A binding site made of short side chains, exposed backbone and scattered charges poses a chemical problem: a partner must cover the nonpolar patches while accommodating the polar groups beside them. The site considered here belongs to a Myb/SANT-like DNA-binding domain-containing protein from Clupeocephala, and the binder is a nanobody. All structures and outcomes come from computation, and none has been measured by experiment.

The target sequence is: MADGSGSACGEVIFKWSRSAIEAFIKARIEKERLFTGEKNSALSAWKTILLELGLADKVTPQQARKKWDNLKKKYKELKCPPSGSGTDNGEATAATWPWFSLMDEALGN

The starting nanobody is: QVQLQESGGGLVQPGGSLRLSCAASGTLADIPSLGWYRQAPGKERELVASITSGGIAAYAESVEGRFTISRDNVKNTLYLQMNSLKPEDTAMYYCRDLYRQSWGQGTQVTVSS

Co-folded model of the target and the binder:
């Protein structure tokens, strides 16, 4: 914290629009064959997805992987909720989460 | 070398519509991914919309629900349909080959308030 110039926080954070999230999931499904389990192939596949969606300038491959992991986690929670869980706290459900059907296509059987 | 040329810009009132076109000198269907960008005065170019050869489209949050990107491989043209235009949409609009990272020359859109 050495800069006293008074610079505003100028970080540009990419805001994931609903269509960008949808496109991201669809592209991940389309590129499934590129995810062979090797670390370097996964990174390369994320770079390809980001480039094709026009997101490579704002989103890193590591951020893309994190986004995907978070989407998977949410989907799994909604598909198999803990016994006795409800929606009393306004939490999303399989019926209300916009990407449930797409994630079911990606991960379901 | 694919050359890109935008057209369809102009002056429009708030709430109006425009359709931008981007003609390609090569075969559009061979370009894996295309996008529309815009640059307002004093700002960096920003992505507006992108579309893959398979038809997967993504939009910036600021234009979602108002703009539609499409490609017509028969006419060899990329389109951006812009509805419900706002003064904030005023910018030079560019099409871009996202794979080769090449740009068109731009077309001006001005939404008067």
């Amino acid at each position: 914290m050495a800069d006293g110039s008074g610079s505003a926080c100028g970080e540009v954070i990419f805001k994931w629009s609903r269509s960008a999230i949808e496109a991201f999931i669809k592209a991940r499904i389309e590129k499934e064959r590129l995810f062979t389990g090797e670390k370097n192939s996964a990174l390369s596949a994320w770079k390809t997805i980001l480039l094709e969606l026009g997101l490579a300038d704002k989103v890193t491959p590591q951020q893309a992987r994190k986004k995907w992991d978070n989407l998977k986690k949410k989907y799994k929670e909604l598909k198999c909720p803990p016994s006795g869980s409800g929606t009393d706290n306004g939490e999303a459900t399989a019926a209300t989460w916009p990407w449930f059907s797409l994630m079911d296509e990606a991960l379901g059987n | 070398q694919v050359q890109l040329q935008e057209s369809g810009g102009g002056l429009v009132q708030p709430g109006g519509s425009l359709r931008l076109s981007c003609a390609a000198s090569g075969t559009l269907a061979d370009i894996p991914s295309l996008g529309w960008y815009r640059q307002a005065p004093g700002k960096e170019r920003e992505l507006v919309a992108s579309i893959t050869s398979g038809g997967i489209a993504a939009y910036a949050e600021s234009v979602e629900g108002r703009f539609t990107i499409s490609r017509d491989n028969v006419k060899n043209t990329l389109y951006l349909q812009m509805n419900s235009l706002k003064p904030e949409d005023t910018a030079m609009y560019y099409c871009r080959d996202l794979y080769r990272q090449s740009w068109g020359q731009g077309t001006q859109v001005t939404v008067s308030s």

Residues are numbered sequentially along each chain, not by an antibody numbering scheme. The site has two parts. One is a target helix that includes S19, A20, A23, K26, A27 and E30, preceded by K15 and S17 in a loop. The other is a helix end at target L51, E52 and L53, followed by G54 and D57 in a loop. The nanobody meets them with all three complementarity-determining regions (CDRs) and part of its framework. Each variant is made from, and compared with, the best design so far, called the template.

## Variant 1: S33G

Bearing the S33G substitution, the binder is predicted to bind the target more strongly. In CDR1, S33 lies against target E52 and hydrogen-bonds to its backbone. Glycine gives up that bond and only grazes E52, but the neighboring binder residue P32 now rests against it. Farther away, binder E61 loses contact with target K15, and binder E64 loses its hydrogen bond to target S17.

A hydrogen bond is not automatically a net benefit, because its partners must shed water and fit the available space. Removing the serine side chain probably lets CDR1 settle more comfortably against the helix end. S33G is carried forward into the template.

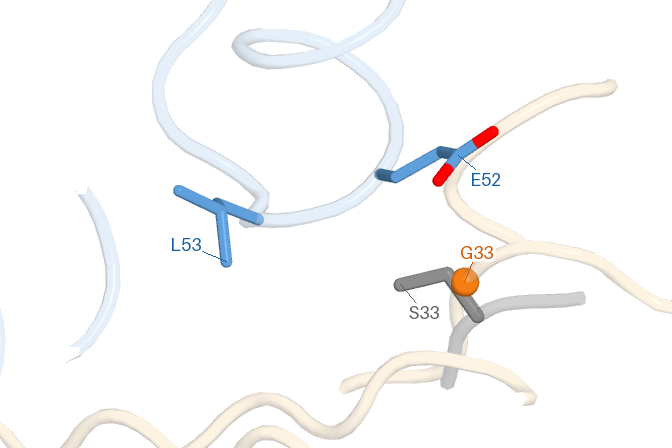
S33G is shown beside target E52 and L53, with the old side chain in gray, the new residue in orange and target residues in blue. Here and below, any dashes link polar atoms that lie close in one sampled model; a bond that most other predictions lack is treated as absent in the text.

## Variant 2: A57G

For A57G, the prediction is reduced binding. Binder position 57, in CDR2, only brushes target S19 and A23, whether it holds alanine or glycine. Elsewhere the variant actually adds contacts: binder T52 reaches target L53, and binder S53 hydrogen-bonds to target E52.

The contacts therefore do not explain the decline. One possibility is that glycine, with its greater backbone freedom, makes this stretch of CDR2 more costly to hold in its bound shape. The template retains A57.

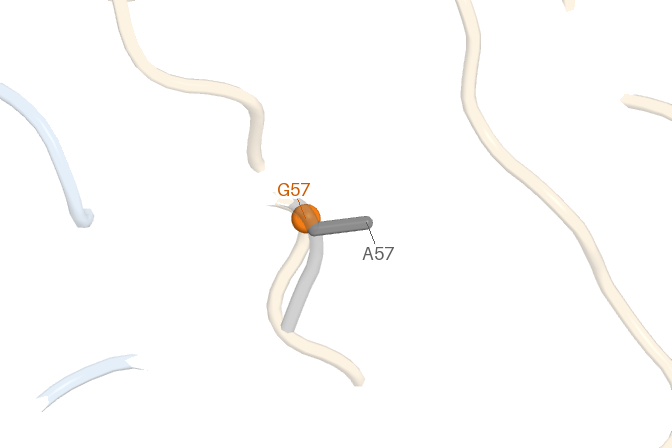
A57G is shown in close-up, with no target residue near enough to be drawn.

## Variant 3: I56N

The sequence containing I56N is predicted to bind far more loosely. In the template, I56 of CDR2 lies across target A23, K26, A27 and E30. The alanine methyl groups and the hydrocarbon portions of the lysine and glutamate form a nonpolar surface well suited to isoleucine.

With asparagine, no reliable bound arrangement emerges, so its contacts cannot be described. A likely reason is that a short, polar amide covers this patch poorly and is costly to remove from water. I56 stays.

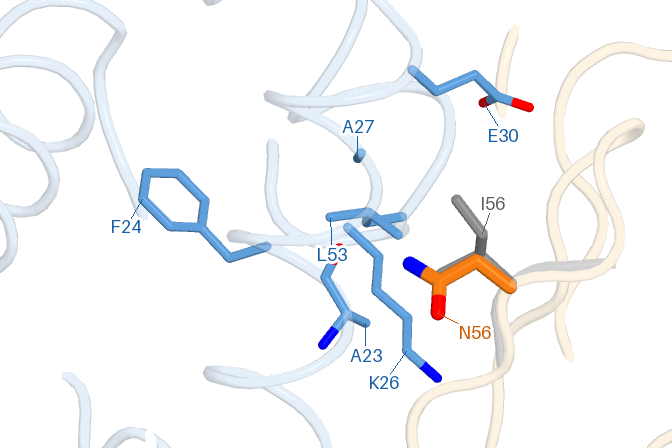
I56N is laid onto the template's pose, among target A23, F24, K26, A27, E30 and L53.

## Variant 4: G54S

Should the binder carry G54S, its affinity is expected to rise. Binder G54, in CDR2, makes only glancing contact with target E30. Serine supplies a hydroxyl group that hydrogen-bonds to this glutamate, and no other contact is gained or lost.

A small hydrogen-bond donor suits a carboxylate at the edge of a nonpolar patch, since it can reach its partner without demanding much room. The new bond is the most plausible source of the gain. G54S joins S33G in the template.

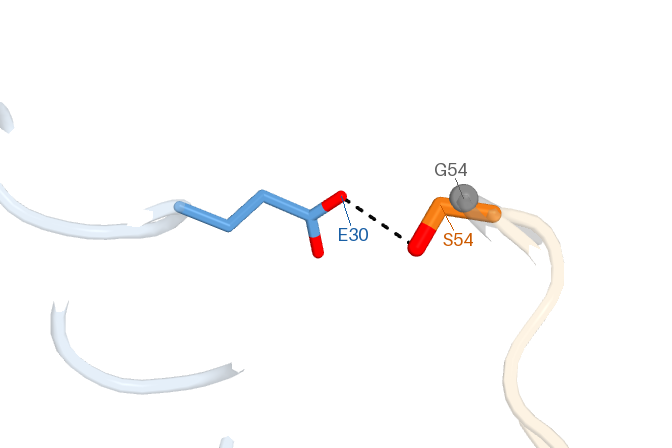
G54S is shown with target E30.

## Variant 5: A57T

With A57T, computed binding moves in neither direction. Threonine, like the alanine it replaces in CDR2, hardly touches target S19 and A23, so its extra atoms find little to do.

Taken with A57G, this suggests that binder position 57 benefits from having a side chain, perhaps to restrain the backbone, while the choice between these small residues matters little. The template is unchanged.

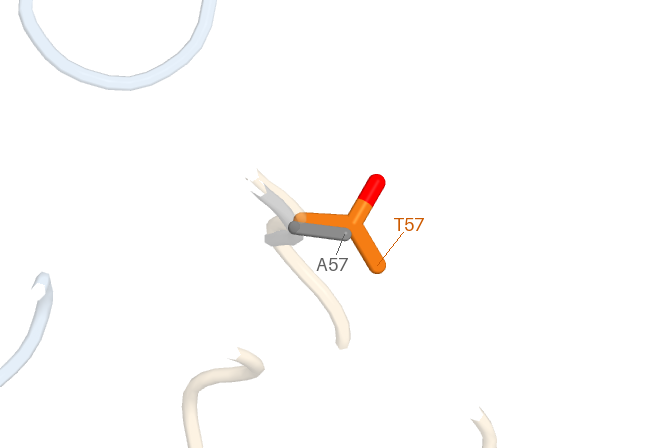
A57T is shown in close-up, with no target residue within drawing range.

## Variant 6: D30S

Bearing D30S, the binder is modelled as binding with essentially unchanged strength. Neither aspartate nor serine at this CDR1 position keeps a stable contact with the target. Binder E64 loses a hydrogen bond to target S19, without evident cost.

Removing a negative charge might seem useful against a site containing glutamates, but this charge apparently lies too far from them to matter. D30S is not adopted.

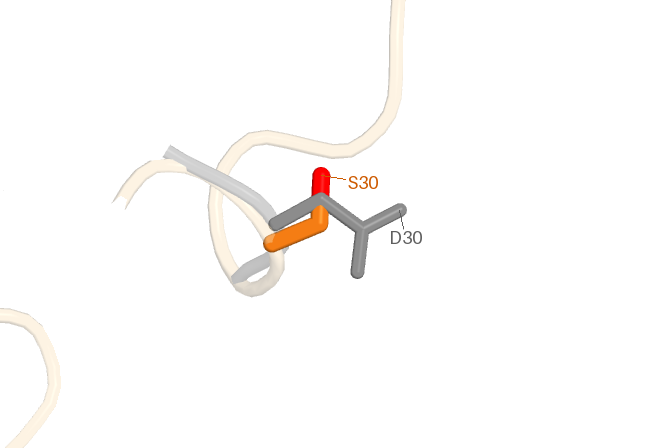
D30S is shown in close-up, with no target residue close enough to appear.

## Variant 7: Y99K

Y99K is predicted to have little effect on binding. The CDR3 tyrosine has no lasting contact with the target, and the lysine finds none either. Elsewhere, binder E64 regains its hydrogen bond to target S17, while binder R96 loses its salt bridge with target D57.

The added positive charge acquires no acidic partner, which may be why it brings no benefit. The template keeps Y99.

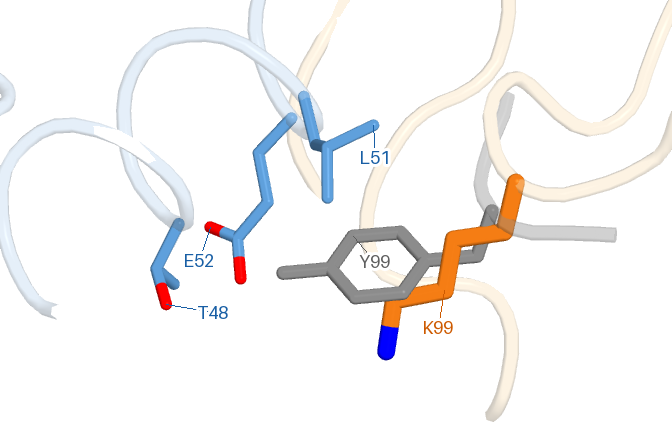
Y99K is shown with target T48, L51 and E52.

## Variant 8: P32I

The sequence containing P32I binds more loosely in the model. The proline ring in CDR1 rests against target E52, whereas isoleucine scarcely reaches that residue. A hydrogen bond from binder E64 to target S19 also disappears, although the same loss is harmless in D30S.

A larger hydrophobic residue thus need not make more contact. Proline restricts the backbone, and it probably both shapes the loop and presents a compact surface to the glutamate. P32 is retained.

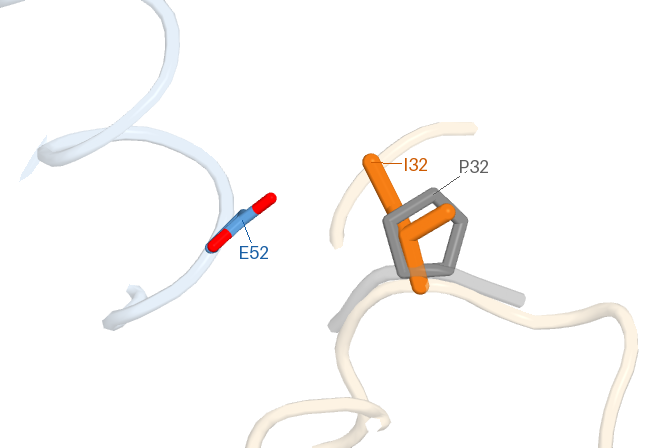
P32I is shown next to target E52.

## Variant 9: I56Q

If the binder carries I56Q, its affinity is expected to fall sharply. Glutamine keeps the contacts that isoleucine makes with target A23 and K26, and adds a hydrogen bond to K26, but it loses A27. Binder Y37 also gains a hydrogen bond to the backbone of target G54, and binder E64 gains one to target S17.

These new bonds do not rescue the variant. As with asparagine, the likely problem is a polar amide placed where the target offers mainly hydrocarbon. The template keeps I56.

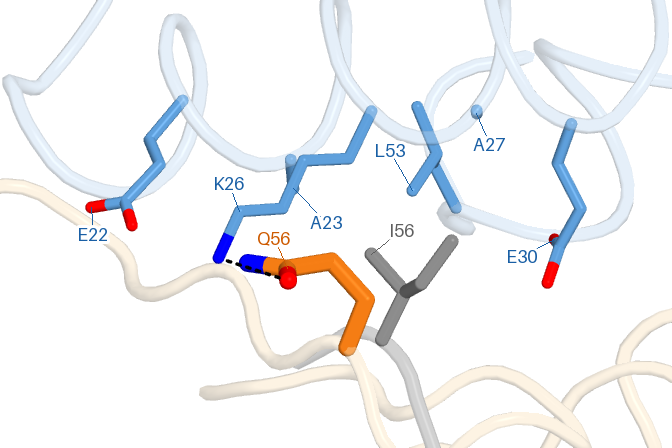
I56Q is shown among target E22, A23, K26, A27, E30 and L53.

## Variant 10: L98V

For L98V, predicted binding stays about level. Valine in CDR3 sits against target G54 just as leucine does. Binder L47 loses its own contact with that glycine, binder S50 no longer packs against target L53, and binder E64 gains a hydrogen bond to target S17.

A target glycine exposes a flat stretch of backbone, which either aliphatic side chain seems able to cover. With no advantage to valine, L98 remains.

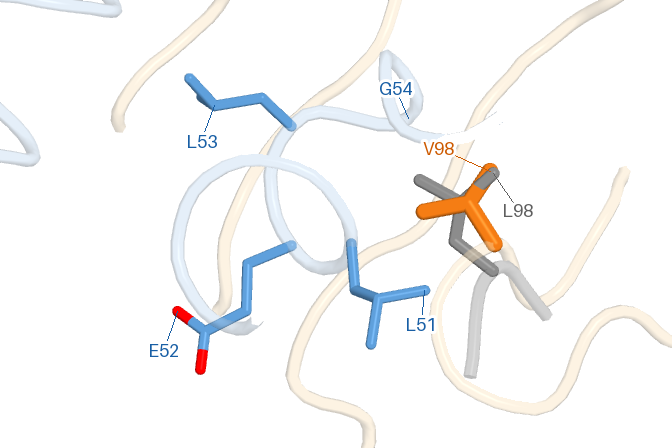
L98V is shown with target L51, E52, L53 and G54.

## Variant 11: R96V

Bearing R96V, the binder is predicted to bind about as strongly as the template. The CDR3 arginine forms a salt bridge with target D57, whereas valine makes no persistent target contact. Binder E64 again picks up the hydrogen bond to target S17.

The salt bridge appears dispensable, in agreement with its loss in Y99K. Ion pairs near solvent often yield little net energy, because water already stabilizes the separated charges. The template keeps R96.

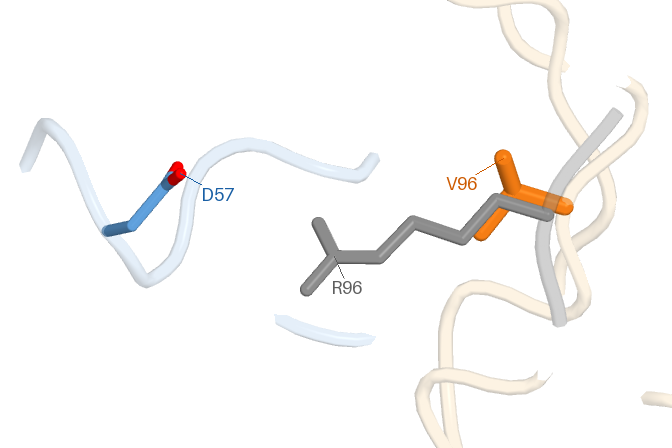
R96V is shown with target D57.

## Variant 12: T52I

The prediction for T52I is weaker binding. Binder T52, in CDR2, lies against target E52. Isoleucine preserves that contact and extends to target L53, but binder I56 loses its contact with target A27.

The larger side chain may nudge I56 away from its patch. The substitution also removes a hydroxyl group near an acidic residue, and this variant alone cannot separate size from polarity. T52 stays.

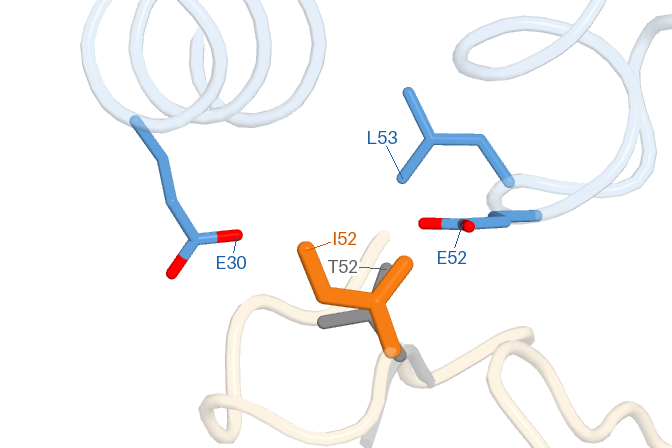
T52I is shown with target E30, E52 and L53.

## Variant 13: I56L

The sequence containing I56L is predicted to bind with much the same tightness. Isoleucine covers target A23, K26 and A27, while leucine shifts along the helix to K26, A27 and E30. Binder E64 also gains the hydrogen bond to target S17.

Leucine has the size and nonpolar character of isoleucine but branches differently. Set against the large predicted losses with asparagine and glutamine, this result suggests that hydrophobicity matters more here than exact shape. The template retains I56.

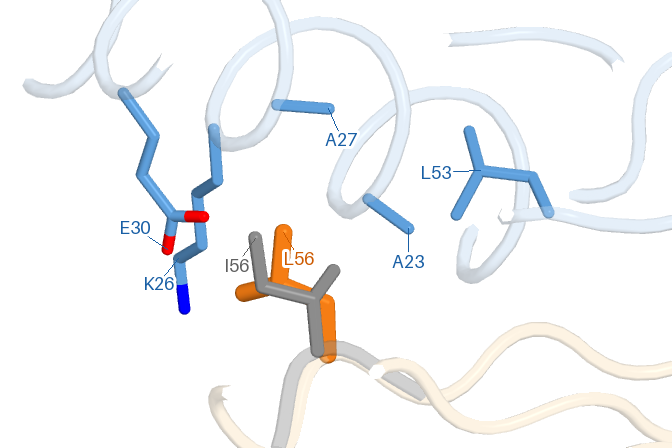
I56L is shown among target A23, K26, A27, E30 and L53.

## Variant 14: Y59Q

Should the binder carry Y59Q, its affinity is expected to hold steady. Binder Y59, at the end of CDR2, hydrogen-bonds through its backbone to target S17 and S19 and also leans against S19. Glutamine keeps the backbone bonds but not the packing. Binder E64 loses its packing and a hydrogen bond at S19 as well.

The useful part of position 59 is therefore probably its main chain, which survives the change of side chain. Y59Q is not carried forward.

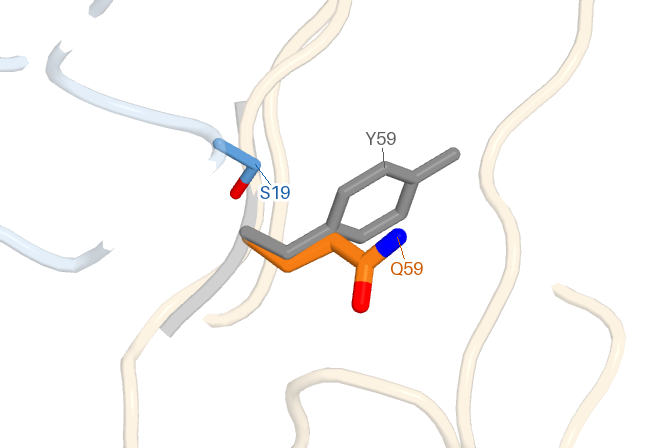
Y59Q is shown beside target S19.

## Variant 15: G33Q

With G33Q, computed binding drops steeply. The template's CDR1 glycine only skims target E52, and the glutamine variant yields no dependable bound structure from which to read contacts.

Glycine, serine and glutamine rank in that order at binder position 33, with predicted binding declining as size increases. The simplest inference is that the target's helix end approaches too closely to leave room for a substantial side chain. G33 is retained.

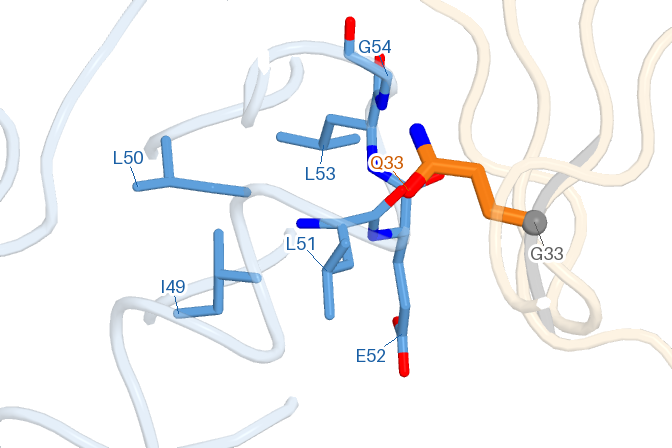
G33Q is laid onto the template's pose, beside target I49, L50, L51, E52, L53 and G54.

## Variant 16: R96D

Bearing R96D, the binder is predicted to bind far less strongly. Arginine at this CDR3 position pairs with target D57, but with aspartate the model cannot place the binder with confidence.

Because valine is tolerated here, loss of the salt bridge is an insufficient explanation. More probably, the new carboxylate repels target D57 or disturbs the binder's own structure. Removing a charge and reversing it can have very different consequences. R96 stays.

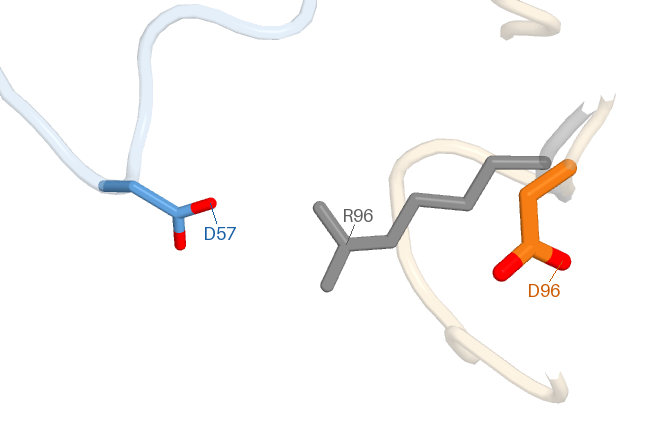
R96D is laid onto the template's pose, near target D57.

## Variant 17: T52V

For T52V, the model indicates reduced binding. Valine lies against target E52 as threonine does in CDR2, and no other contact changes, so the contacts offer no explanation.

Valine has nearly the shape of threonine, with a methyl group in place of the hydroxyl. Since both valine and isoleucine lower predicted binding, the missing hydroxyl is a more likely common cause than bulk. It may support the loop or suit the polar surroundings, although no hydrogen bond from it to the target is seen. The template keeps T52.

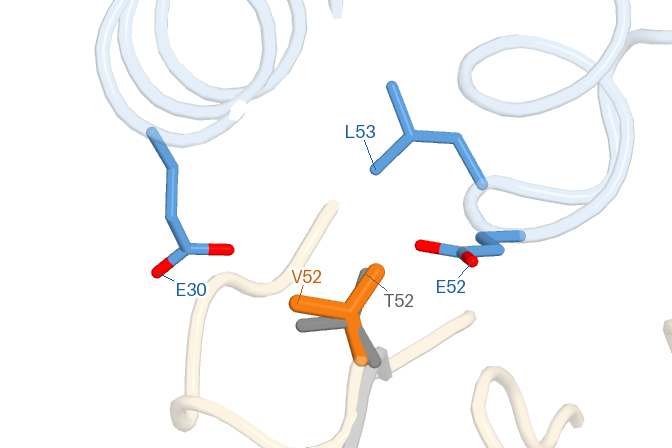
T52V is shown with target E30, E52 and L53.

## The resulting design

The best design overall is S33G/G54S. It is predicted to bind far more strongly than the starting nanobody, and its interface is modelled with confidence.

Its sequence is: QVQLQESGGGLVQPGGSLRLSCAASGTLADIPGLGWYRQAPGKERELVASITSSGIAAYAESVEGRFTISRDNVKNTLYLQMNSLKPEDTAMYYCRDLYRQSWGQGTQVTVSS

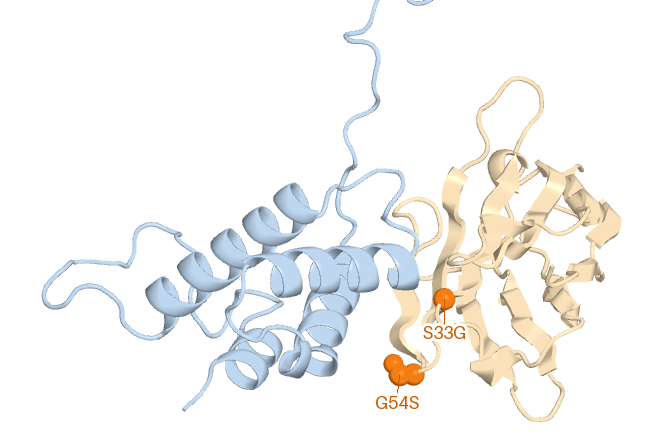
The whole final complex is shown with the target in pale blue, the binder in pale orange and the substitutions S33G/G54S as orange spheres.

The predictions favor a binder that engages this target chiefly through CDR2, supported by a close-fitting CDR1. Binder position 56 needs an aliphatic side chain, isoleucine or leucine, over the target helix around A23, K26 and A27. Beside it, serine at binder position 54 supplies a hydrogen bond to target E30. Against target E52, the favored binder residues are proline at 32, glycine at 33 and threonine at 52.

Other positions allow more freedom. Binder position 59 holds target S17 and S19 through its backbone and accepts tyrosine or glutamine, position 98 covers target G54 with leucine or valine, and position 96 tolerates the loss of its salt bridge. Binder S50 at target L53, A58 at target A20, and the framework residues L47, E61 and E64 complete the modelled interface, but their importance is untested by substitution.

The predictions disfavor polar amides at binder position 56, bulk at 33 and a negative charge at 96, all of which carry large computed penalties. They also argue against isoleucine at 32, purely aliphatic replacements at 52 and glycine at 57.